The target was ribosomal RNA small subunit methyltransferase D, a bacterial enzyme that methylates 16S rRNA. The site lay where a helix runs beside a beta strand, a surface that mixes hydrophobic side chains with positively charged lysines.

Target sequence: MRIISGKFKGKRIIAPKSIKARPTTDFAKESLFNILEHKFDFQGADVLDLFAGTGNISYELISRGAAHVTAVDVSLASYKFINTFAHENEMNIKCIKADVFKFLKRQQNSYPLIFADPPYALKEISQLPNLIFDHNWLSSEGLLIIEHSQETSFKDHPRLIDHRKYSRVNFSFFE

Starting minibinder, 66 residues long: DDELKYKIDFPDGTIVFIEINRKEKKIEILFQFPNGDDIYIEIQDKDGKIHIKIVIYPDPDAERNQ

Modelled complex:
């Protein structure tokens, strides 16, 4: 996997096998950011990256001009890799080791952009948007993106504004 | 599985994670402090020798504005 655009374009992301996160395909990441470029100005933004995995989305956001990314993952392996990769490349990313659902129940600063890529088998995915909204994690005029499989649907959610499908990968957008 | 995982919450907001992997003969300890600084400690038996690694992750935002 490589960073597609921005300051770190072409930088390779070589994650250890101990990270058991589902890898995002180059096609899915490219498709996501082609859409995001039309919906959001990355320059200077604070971003929350939930279920960060290898940090692939976090690095892309920094490369495209985000000011800071807070990455959250339950895995110590992801925590170590993300913080090390960010430090080595002078990227303004802080990874927090936490269970995302417990993390979201704490009071924290709100974010103009939130990305979440939960494991597809996780049964709580359907509750994730409301958990984020109910605990005020999304700022006014903010954008939430959830990556999910076709087995998850948010079609009846009142804050859903867009849904895009690329092969087996789905992105649902919320305001 | 040969992994043991513990989480300790302190009253000041510090969270400590301890992960023990018996197969790899490794103990990992992570301190997450409320100011955003972290300390990571790894203790591992490699071929009969104890290796200790300590990494400090200062908050890059360094909310020095305290």
């Amino acid at each position: 996997m490589r960073i597609i655009s921005g300051k770190f374009k072409g930088k390779r992301i070589i994650a250890p096998k101990s990270i058991k996160a589902r890898p995002t395909t180059d096609f899915a990441k490219e498709s996501l950011f082609n859409i995001l470029e039309h919906k959001f100005d990355f320059q200077g933004a604070d971003v929350l990256d939930l279920f960060a995995g290898t940090g692939n989305i976090s690095y892309e956001l920094i490369s495209r001009g985000a000011a800071h990314v807070t990455a959250v993952d339950v895995s110590l392996a992801s925590y170590k890799f993300i913080n090390t990769f960010a430090h080595e490349n002078e990227m303004n990313i802080k990874c927090i080791k936490a269970d995302v659902f417990k993390f979201l129940k704490r009071q924290q600063n709100s974010y103009p952009l939130i990305f979440a890529d939960p494991p597809y088998a996780l049964k709580e995915i359907s509750q994730l948007p409301n958990l984020i909204f109910d605990h005020n994690w999304l700022s006014s005029e903010g954008l939430l993106i959830i990556e999910h499989s076709q087995e998850t649907s948010f079609k009846d959610h009142p804050r859903l504004i867009d849904h895009r499908k690329y092969s087996r990968v789905n992105f649902s957008f919320f305001e | 599985d040969d992994e043991l995982k513990y989480k300790i919450d302190f009253p000041d907001g510090t969270i400590v994670f301890i992960e023990i992997n018996r197969k790899e003969k490794k103990i990992e300890i992570l301190f997450q402090f409320p100011n955003g600084d972290d300390i990571y400690i790894e203790i591992q038996d490699k071929d009969g020798k104890i290796h200790i690694k300590i990494v400090i992750y200062p908050d890059p935002d360094a909310e020095r504005n305290q």

All structures and binding changes described here were predicted by a computational model, and none was measured.

The starting binder laid its beta sheet across Leu76, Tyr79, Lys80 and Asn83 on the target's helix and Lys94 and Lys97 on the neighboring strand. Each step made substitutions in the best design so far, the current lead.

## Step 1: Phe17→His + Glu28→Asp

With Phe17→His + Glu28→Asp, predicted affinity fell sharply. On binder strand 2, His17 still rested against target Lys97 and added a hydrogen bond to it. On strand 3, the shorter Asp28 kept its contact with target Leu76 and its salt bridge to Lys80. The visible loss was elsewhere, in the salt bridge between binder Glu19 and Lys97.

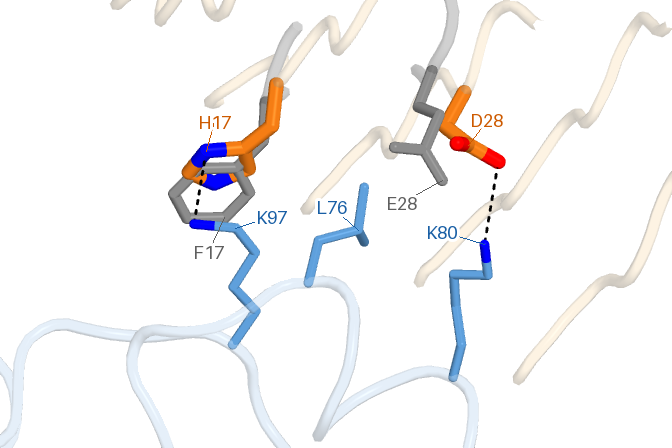
Phe17→His and Glu28→Asp beside target Leu76, Lys80 and Lys97, with old side chains gray, new ones orange and target residues blue. Only one of the repeated predictions is pictured each time, with dashes for its possible hydrogen bonds; only those that persist from model to model count as bonds in the text.

## Step 2: Phe17→His

Phe17→His alone was predicted to bind about as strongly as the current lead, so Phe17 stayed. Either ring could lie against target Lys97. That pointed to Glu28→Asp, alone or in combination with the histidine, as the trouble in step 1.

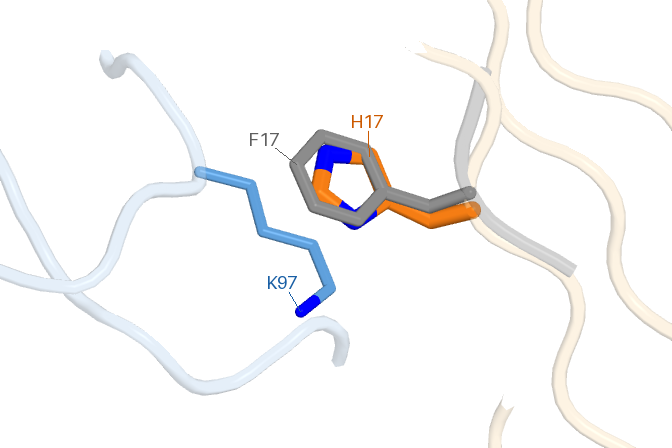
Phe17→His next to target Lys97.

## Step 3: Leu30→Gly + Asp61→Gly

Relative to the current lead, Leu30→Gly + Asp61→Gly was expected to bind far worse, and the model could not place it reliably. Leu30, on binder strand 3, had touched target Leu76, Tyr79 and Lys97, whereas Asp61 in the binder's helix only grazed target His68 and Asn92. Removing the central leucine seemed the likelier cause, though the two substitutions were not separated.

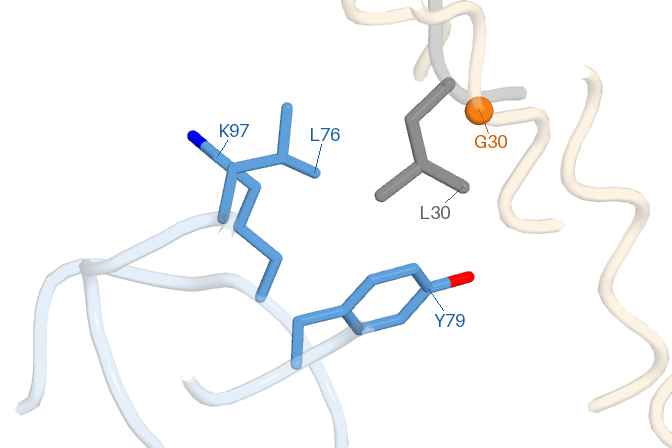
Leu30→Gly among target Leu76, Tyr79 and Lys97.

## Step 4: Phe17→Met + Leu30→Phe

Phe17→Met + Leu30→Phe brought a steep drop in computed affinity and left no trustworthy bound structure. Both original residues had leaned on target Lys97, with Leu30 also meeting Leu76 and Tyr79. Phenylalanine is hydrophobic too, but its rigid ring may have been too bulky there. Losing the ring at position 17 could also have contributed.

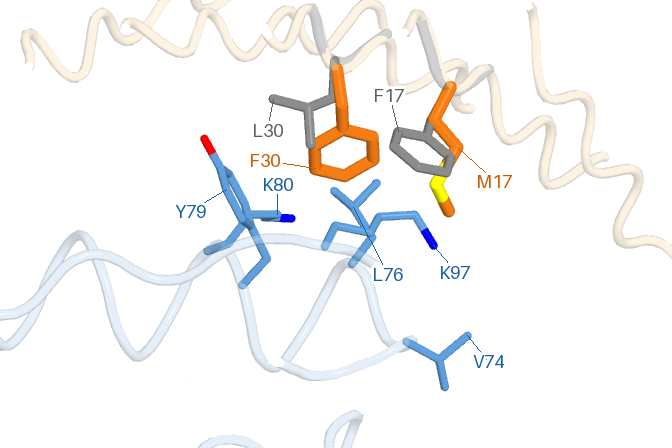
Phe17→Met and Leu30→Phe, overlaid on the earlier design's pose, with target Val74, Leu76, Tyr79, Lys80 and Lys97.

## Step 5: Glu28→Phe + Gln32→Met

Next came Glu28→Phe + Gln32→Met, modelled as binding much more weakly than the current lead. On binder strand 3, Glu28 had formed a salt bridge with target Lys80, and Gln32 a hydrogen bond to the backbone of Lys97. Nonpolar replacements would be expected to forfeit both, although the new complex was too uncertain to inspect.

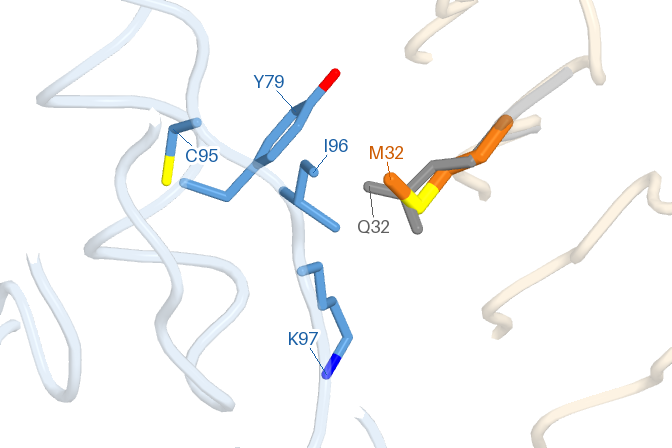
Gln32→Met, overlaid on the earlier design's pose, with target Tyr79, Cys95, Ile96 and Lys97.

## Step 6: Glu19→Ser + Glu28→Tyr

Against the current lead, Glu19→Ser + Glu28→Tyr was predicted to bind far worse, and no convincing arrangement emerged. Both glutamates had done double duty, lying against target Leu76 while their charged tips paired with lysines, Glu19 with Lys97 and Glu28 with Lys80. Neither serine nor tyrosine supplies that charge, which plausibly explained the loss.

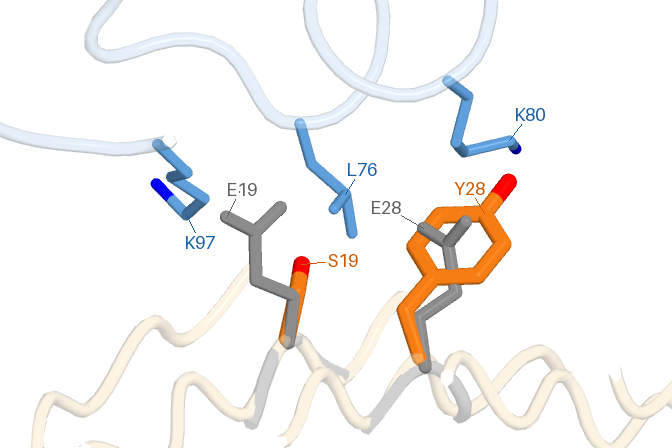
Glu19→Ser and Glu28→Tyr, overlaid on the earlier design's pose, with target Leu76, Lys80 and Lys97.

## Step 7: Leu30→Val + Gln32→Glu

With Leu30→Val + Gln32→Glu, expected affinity decreased greatly, and the binder's position became uncertain. Both substitutions looked conservative, but valine has less reach toward target Leu76 and Tyr79, and glutamate lacks the amide that lets glutamine donate a hydrogen bond to a backbone. Either difference could have mattered.

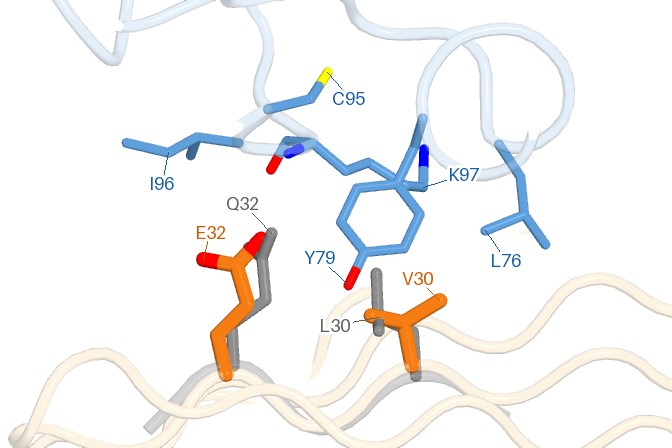
Leu30→Val and Gln32→Glu, overlaid on the earlier design's pose, with target Leu76, Tyr79, Cys95, Ile96 and Lys97.

## Step 8: Lys7→Glu

Lys7→Glu was predicted to bind more strongly than the current lead and was carried forward. Lys7, on binder strand 1, had made no consistent target contact. Glu7 just brushed target Lys102, and binder Pro60 gained a contact with target Lys94. With so little direct contact at position 7, the benefit may have been electrostatic, since a negative charge replaced a positive one near a lysine-rich surface.

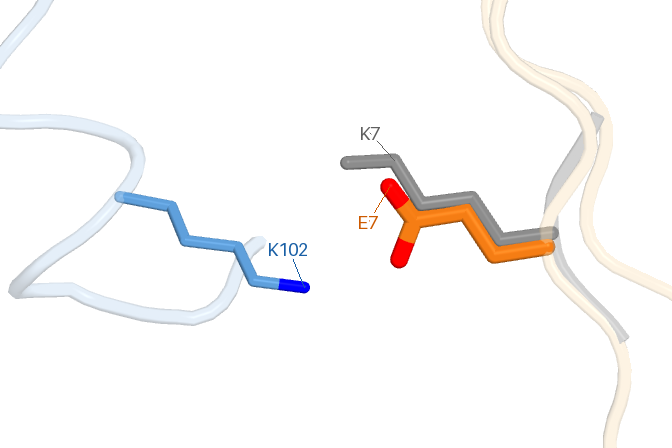
Lys7→Glu near target Lys102.

## Step 9: Glu19→Leu

Compared with the current lead, now carrying Glu7, Glu19→Leu was expected to bind worse. Leucine preserved the contact with target Leu76 but gave up the salt bridge to Lys97. A close approach between like charges, binder Lys26 and target Lys80, also disappeared, apparently without making up for the lost charge pair.

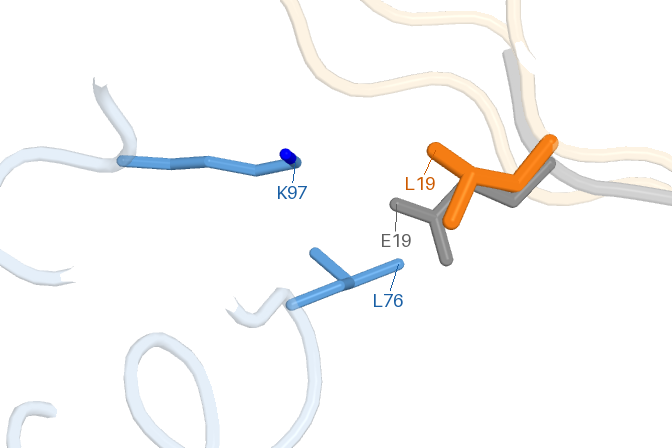
Glu19→Leu with target Leu76 and Lys97.

## Step 10: Asp38→Thr + Tyr40→Asn

After Asp38→Thr + Tyr40→Asn, both on binder strand 4, computed affinity dropped steeply. Thr38 kept the packing and hydrogen bond with target Tyr79 but lost the salt bridge to Lys94. Tyr40 had pressed against target Lys80 and hydrogen-bonded to it, whereas the smaller Asn40 hardly reached Lys80 or Leu76.

Binder Tyr57 and Pro60 also lost their respective contacts with target Tyr79 and Lys94. A new salt bridge from binder Asp9 to target Arg106 evidently did not compensate.

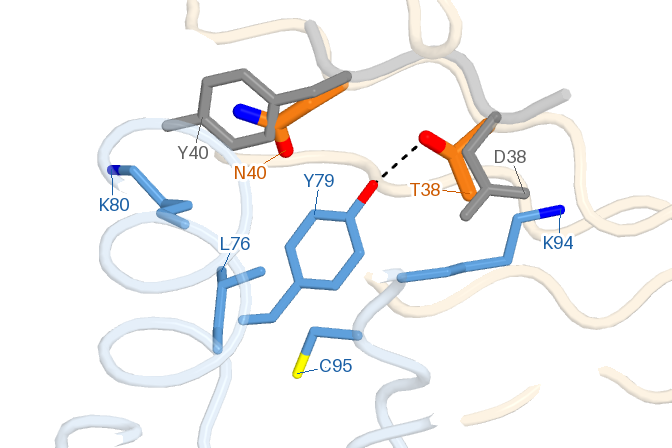
Asp38→Thr and Tyr40→Asn with target Leu76, Tyr79, Lys80, Lys94 and Cys95.

## Step 11: Glu28→Tyr + Gln32→Asn

The Glu28→Tyr + Gln32→Asn variant was modelled as binding far more weakly than the current lead, with no dependable placement on the target. Tyrosine removed the charge facing target Lys80. Asparagine kept an amide but, being one carbon shorter, may have fallen short of the Lys97 backbone.

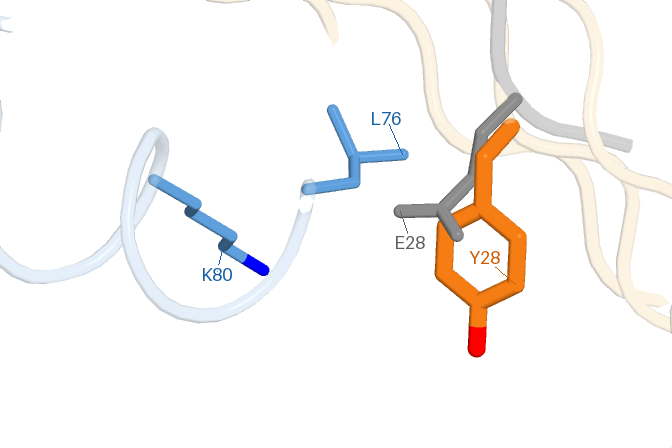
Glu28→Tyr with target Leu76 and Lys80.

## Step 12: Pro34→Ala + Asp38→Gly

Relative to the current lead, Pro34→Ala + Asp38→Gly was predicted to bind better, and both substitutions were kept. Position 34, in a binder loop, had no lasting target contact before or after. Gly38 gave up the aspartate's contacts with target Tyr79 and Lys94 and instead hydrogen-bonded to Tyr79 through its backbone.

Its neighbors rearranged too. Binder Gly36 switched its backbone hydrogen bond from target Lys94 to Tyr79, while Lys94 gained a backbone hydrogen bond from binder Asn35 and a salt bridge from binder Asp37. The Pro60 contact vanished, as did the close approach of binder Lys26 to target Lys80. Removing a side chain and a rigid proline may have let this stretch settle closer, but neither substitution could be credited alone.

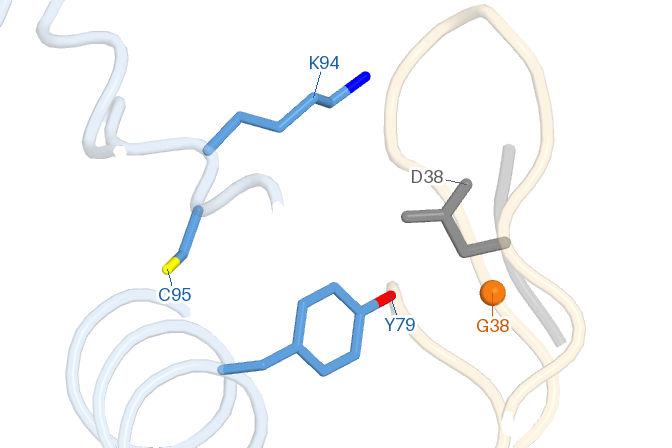
Asp38→Gly with target Tyr79, Lys94 and Cys95.

## Step 13: Asp59→Gln

With Asp59→Gln, predicted affinity stayed about the same, and the current lead was retained. This binder loop residue still lay against target His87 and gained a hydrogen bond to Thr84. Such a bond may earn little when both partners could otherwise bond to water.

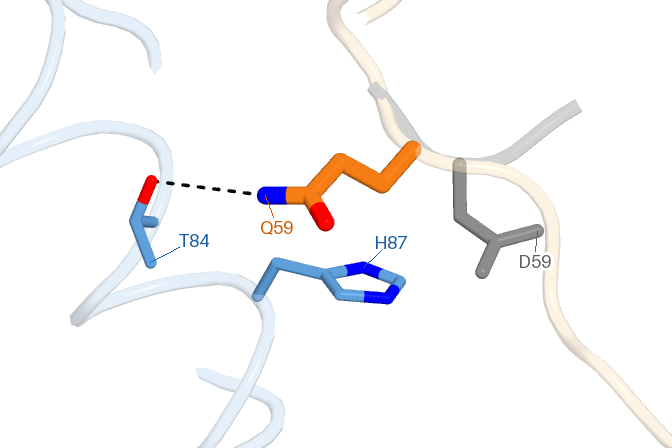
Asp59→Gln with target Thr84 and His87.

## Step 14: Glu28→Val

Glu28→Val was computed to bind more weakly than the current lead. Valine lost the salt bridge to target Lys80 and only skimmed Leu76. Binder Glu19 also lost its bridge to target Lys97, just as in step 1. Together, the aspartate and valine results suggested that length mattered at position 28, and that charge alone was not enough.

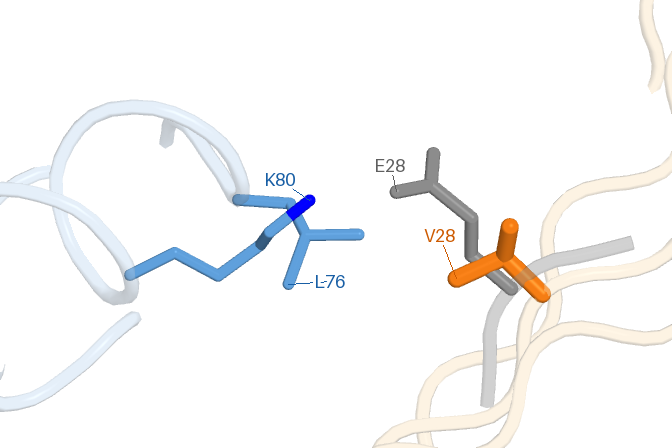
Glu28→Val with target Leu76 and Lys80.

## Step 15: Gln32→Arg

Against the current lead, Gln32→Arg was expected to bind far worse. Like glutamine, arginine touched target Ile96 and Lys97 and hydrogen-bonded to the Lys97 backbone, so the contacts did not explain the result. One possibility was the cost of putting a larger, positive side chain beside a lysine.

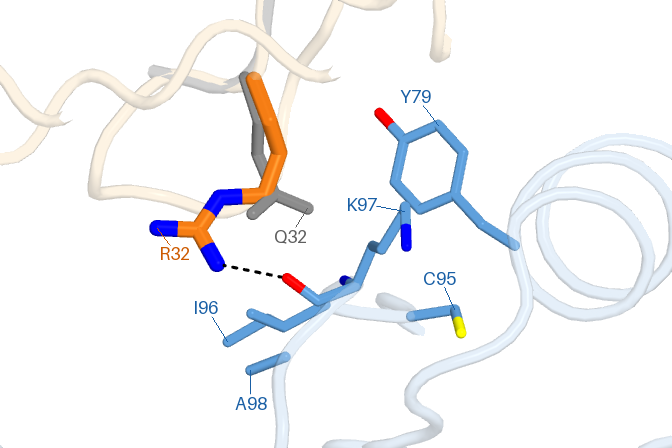
Gln32→Arg with target Tyr79, Cys95, Ile96, Lys97 and Ala98.

## Step 16: Gln32→Met + Gly36→Leu

Gln32→Met + Gly36→Leu lowered the modelled affinity. Met32 stayed against target Ile96 and Lys97 but lost the hydrogen bond. Leu36 traded its backbone bond to target Tyr79 for packing against Lys94 and Ile96, and the backbone bonds from binder Asn35 and Gly38 went as well. The added hydrophobic contact seemed a poor exchange for that polar network.

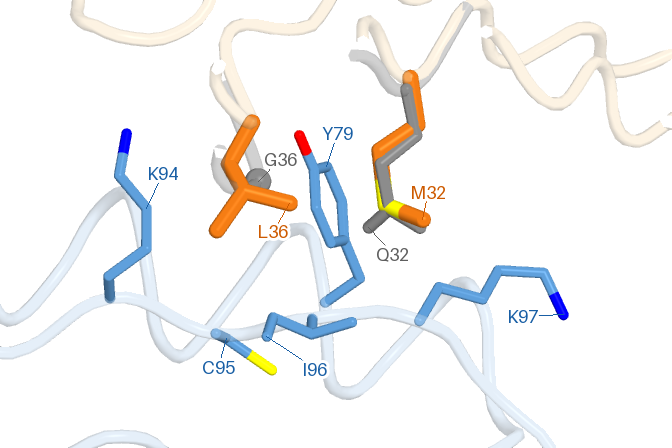
Gln32→Met and Gly36→Leu with target Tyr79, Lys94, Cys95, Ile96 and Lys97.

## Step 17: Glu19→Val + Tyr40→Trp

The binder carrying Glu19→Val + Tyr40→Trp was predicted to bind more weakly than the current lead. Val19 lost both the contact with target Leu76 and the salt bridge to Lys97. Trp40 still covered target Leu76 and Lys80, but without tyrosine's hydrogen bond to the lysine. Given step 9, losing Glu19 might have been enough, so the tryptophan's own effect remained unclear.

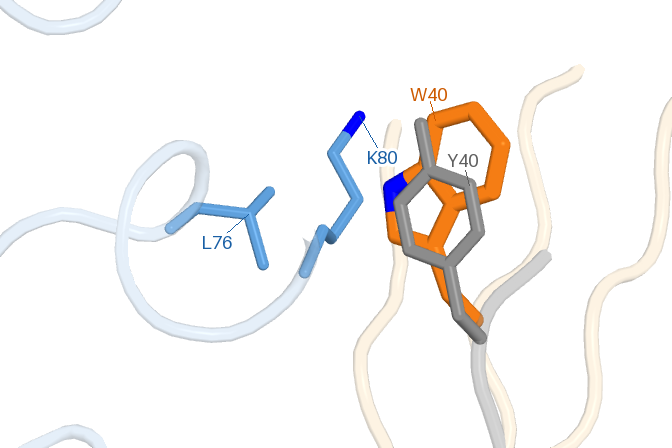
Tyr40→Trp with target Leu76 and Lys80.

## Step 18: Ala62→Gly

Relative to the current lead, Ala62→Gly was expected to bind about the same, and it was not adopted. In the binder's helix, either residue made only glancing contact with target His87, so the methyl group probably contributed little.

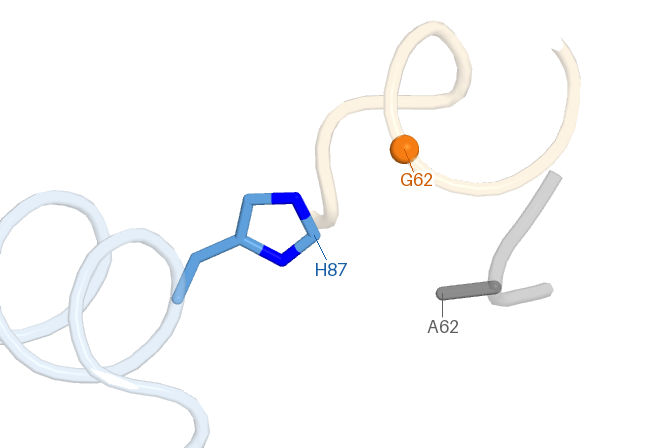
Ala62→Gly near target His87, with the old binder overlaid on the new pose.

## The final design

The best design overall came from step 12 and carried Lys7→Glu + Pro34→Ala + Asp38→Gly. It was predicted to bind far better than the starting binder, and its interface was modelled with confidence.

Final sequence: DDELKYEIDFPDGTIVFIEINRKEKKIEILFQFANGDGIYIEIQDKDGKIHIKIVIYPDPDAERNQ

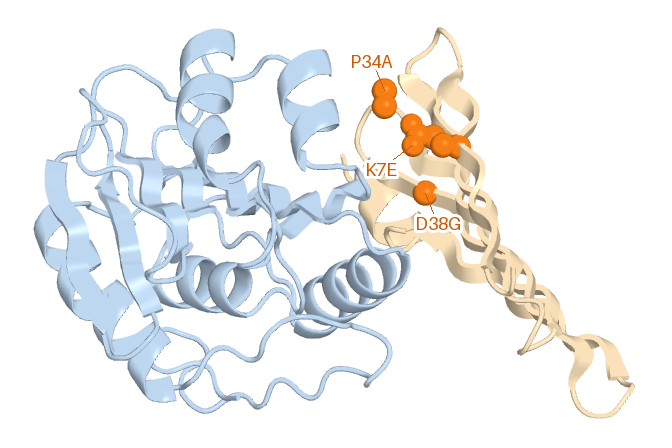
The whole final complex, with the target pale blue, the binder pale orange and side chains that differ from the start as orange spheres.

## What this target wants from a binder

The predictions favored a snug hydrophobic center surrounded by negative charge. Binder Leu30 filled the center against target Leu76, Tyr79 and Lys97. Around it, binder Glu19 and Glu28 had the reach to cover Leu76 while pairing with target Lys97 and Lys80. Binder Asp37 and Asp9 paired with target Lys94 and Arg106, and glutamate was preferred to lysine at binder position 7.

The model also favored well-placed hydrogen bonds: binder Gln32 to the backbone of target Lys97, binder Tyr40 to target Lys80, and the backbone of binder Asn35, Gly36 and Gly38 to target Lys94 and Tyr79. Binder positions 17, 59 and 62 tolerated histidine, glutamine and glycine, respectively, without a predicted gain.

The predictions argued against shortening Glu28, neutralizing Glu19 or Glu28, or putting arginine at position 32. Resizing Leu30, shrinking Tyr40 and adding bulk at Gly36 also looked unfavorable, though those substitutions were only ever tried alongside others.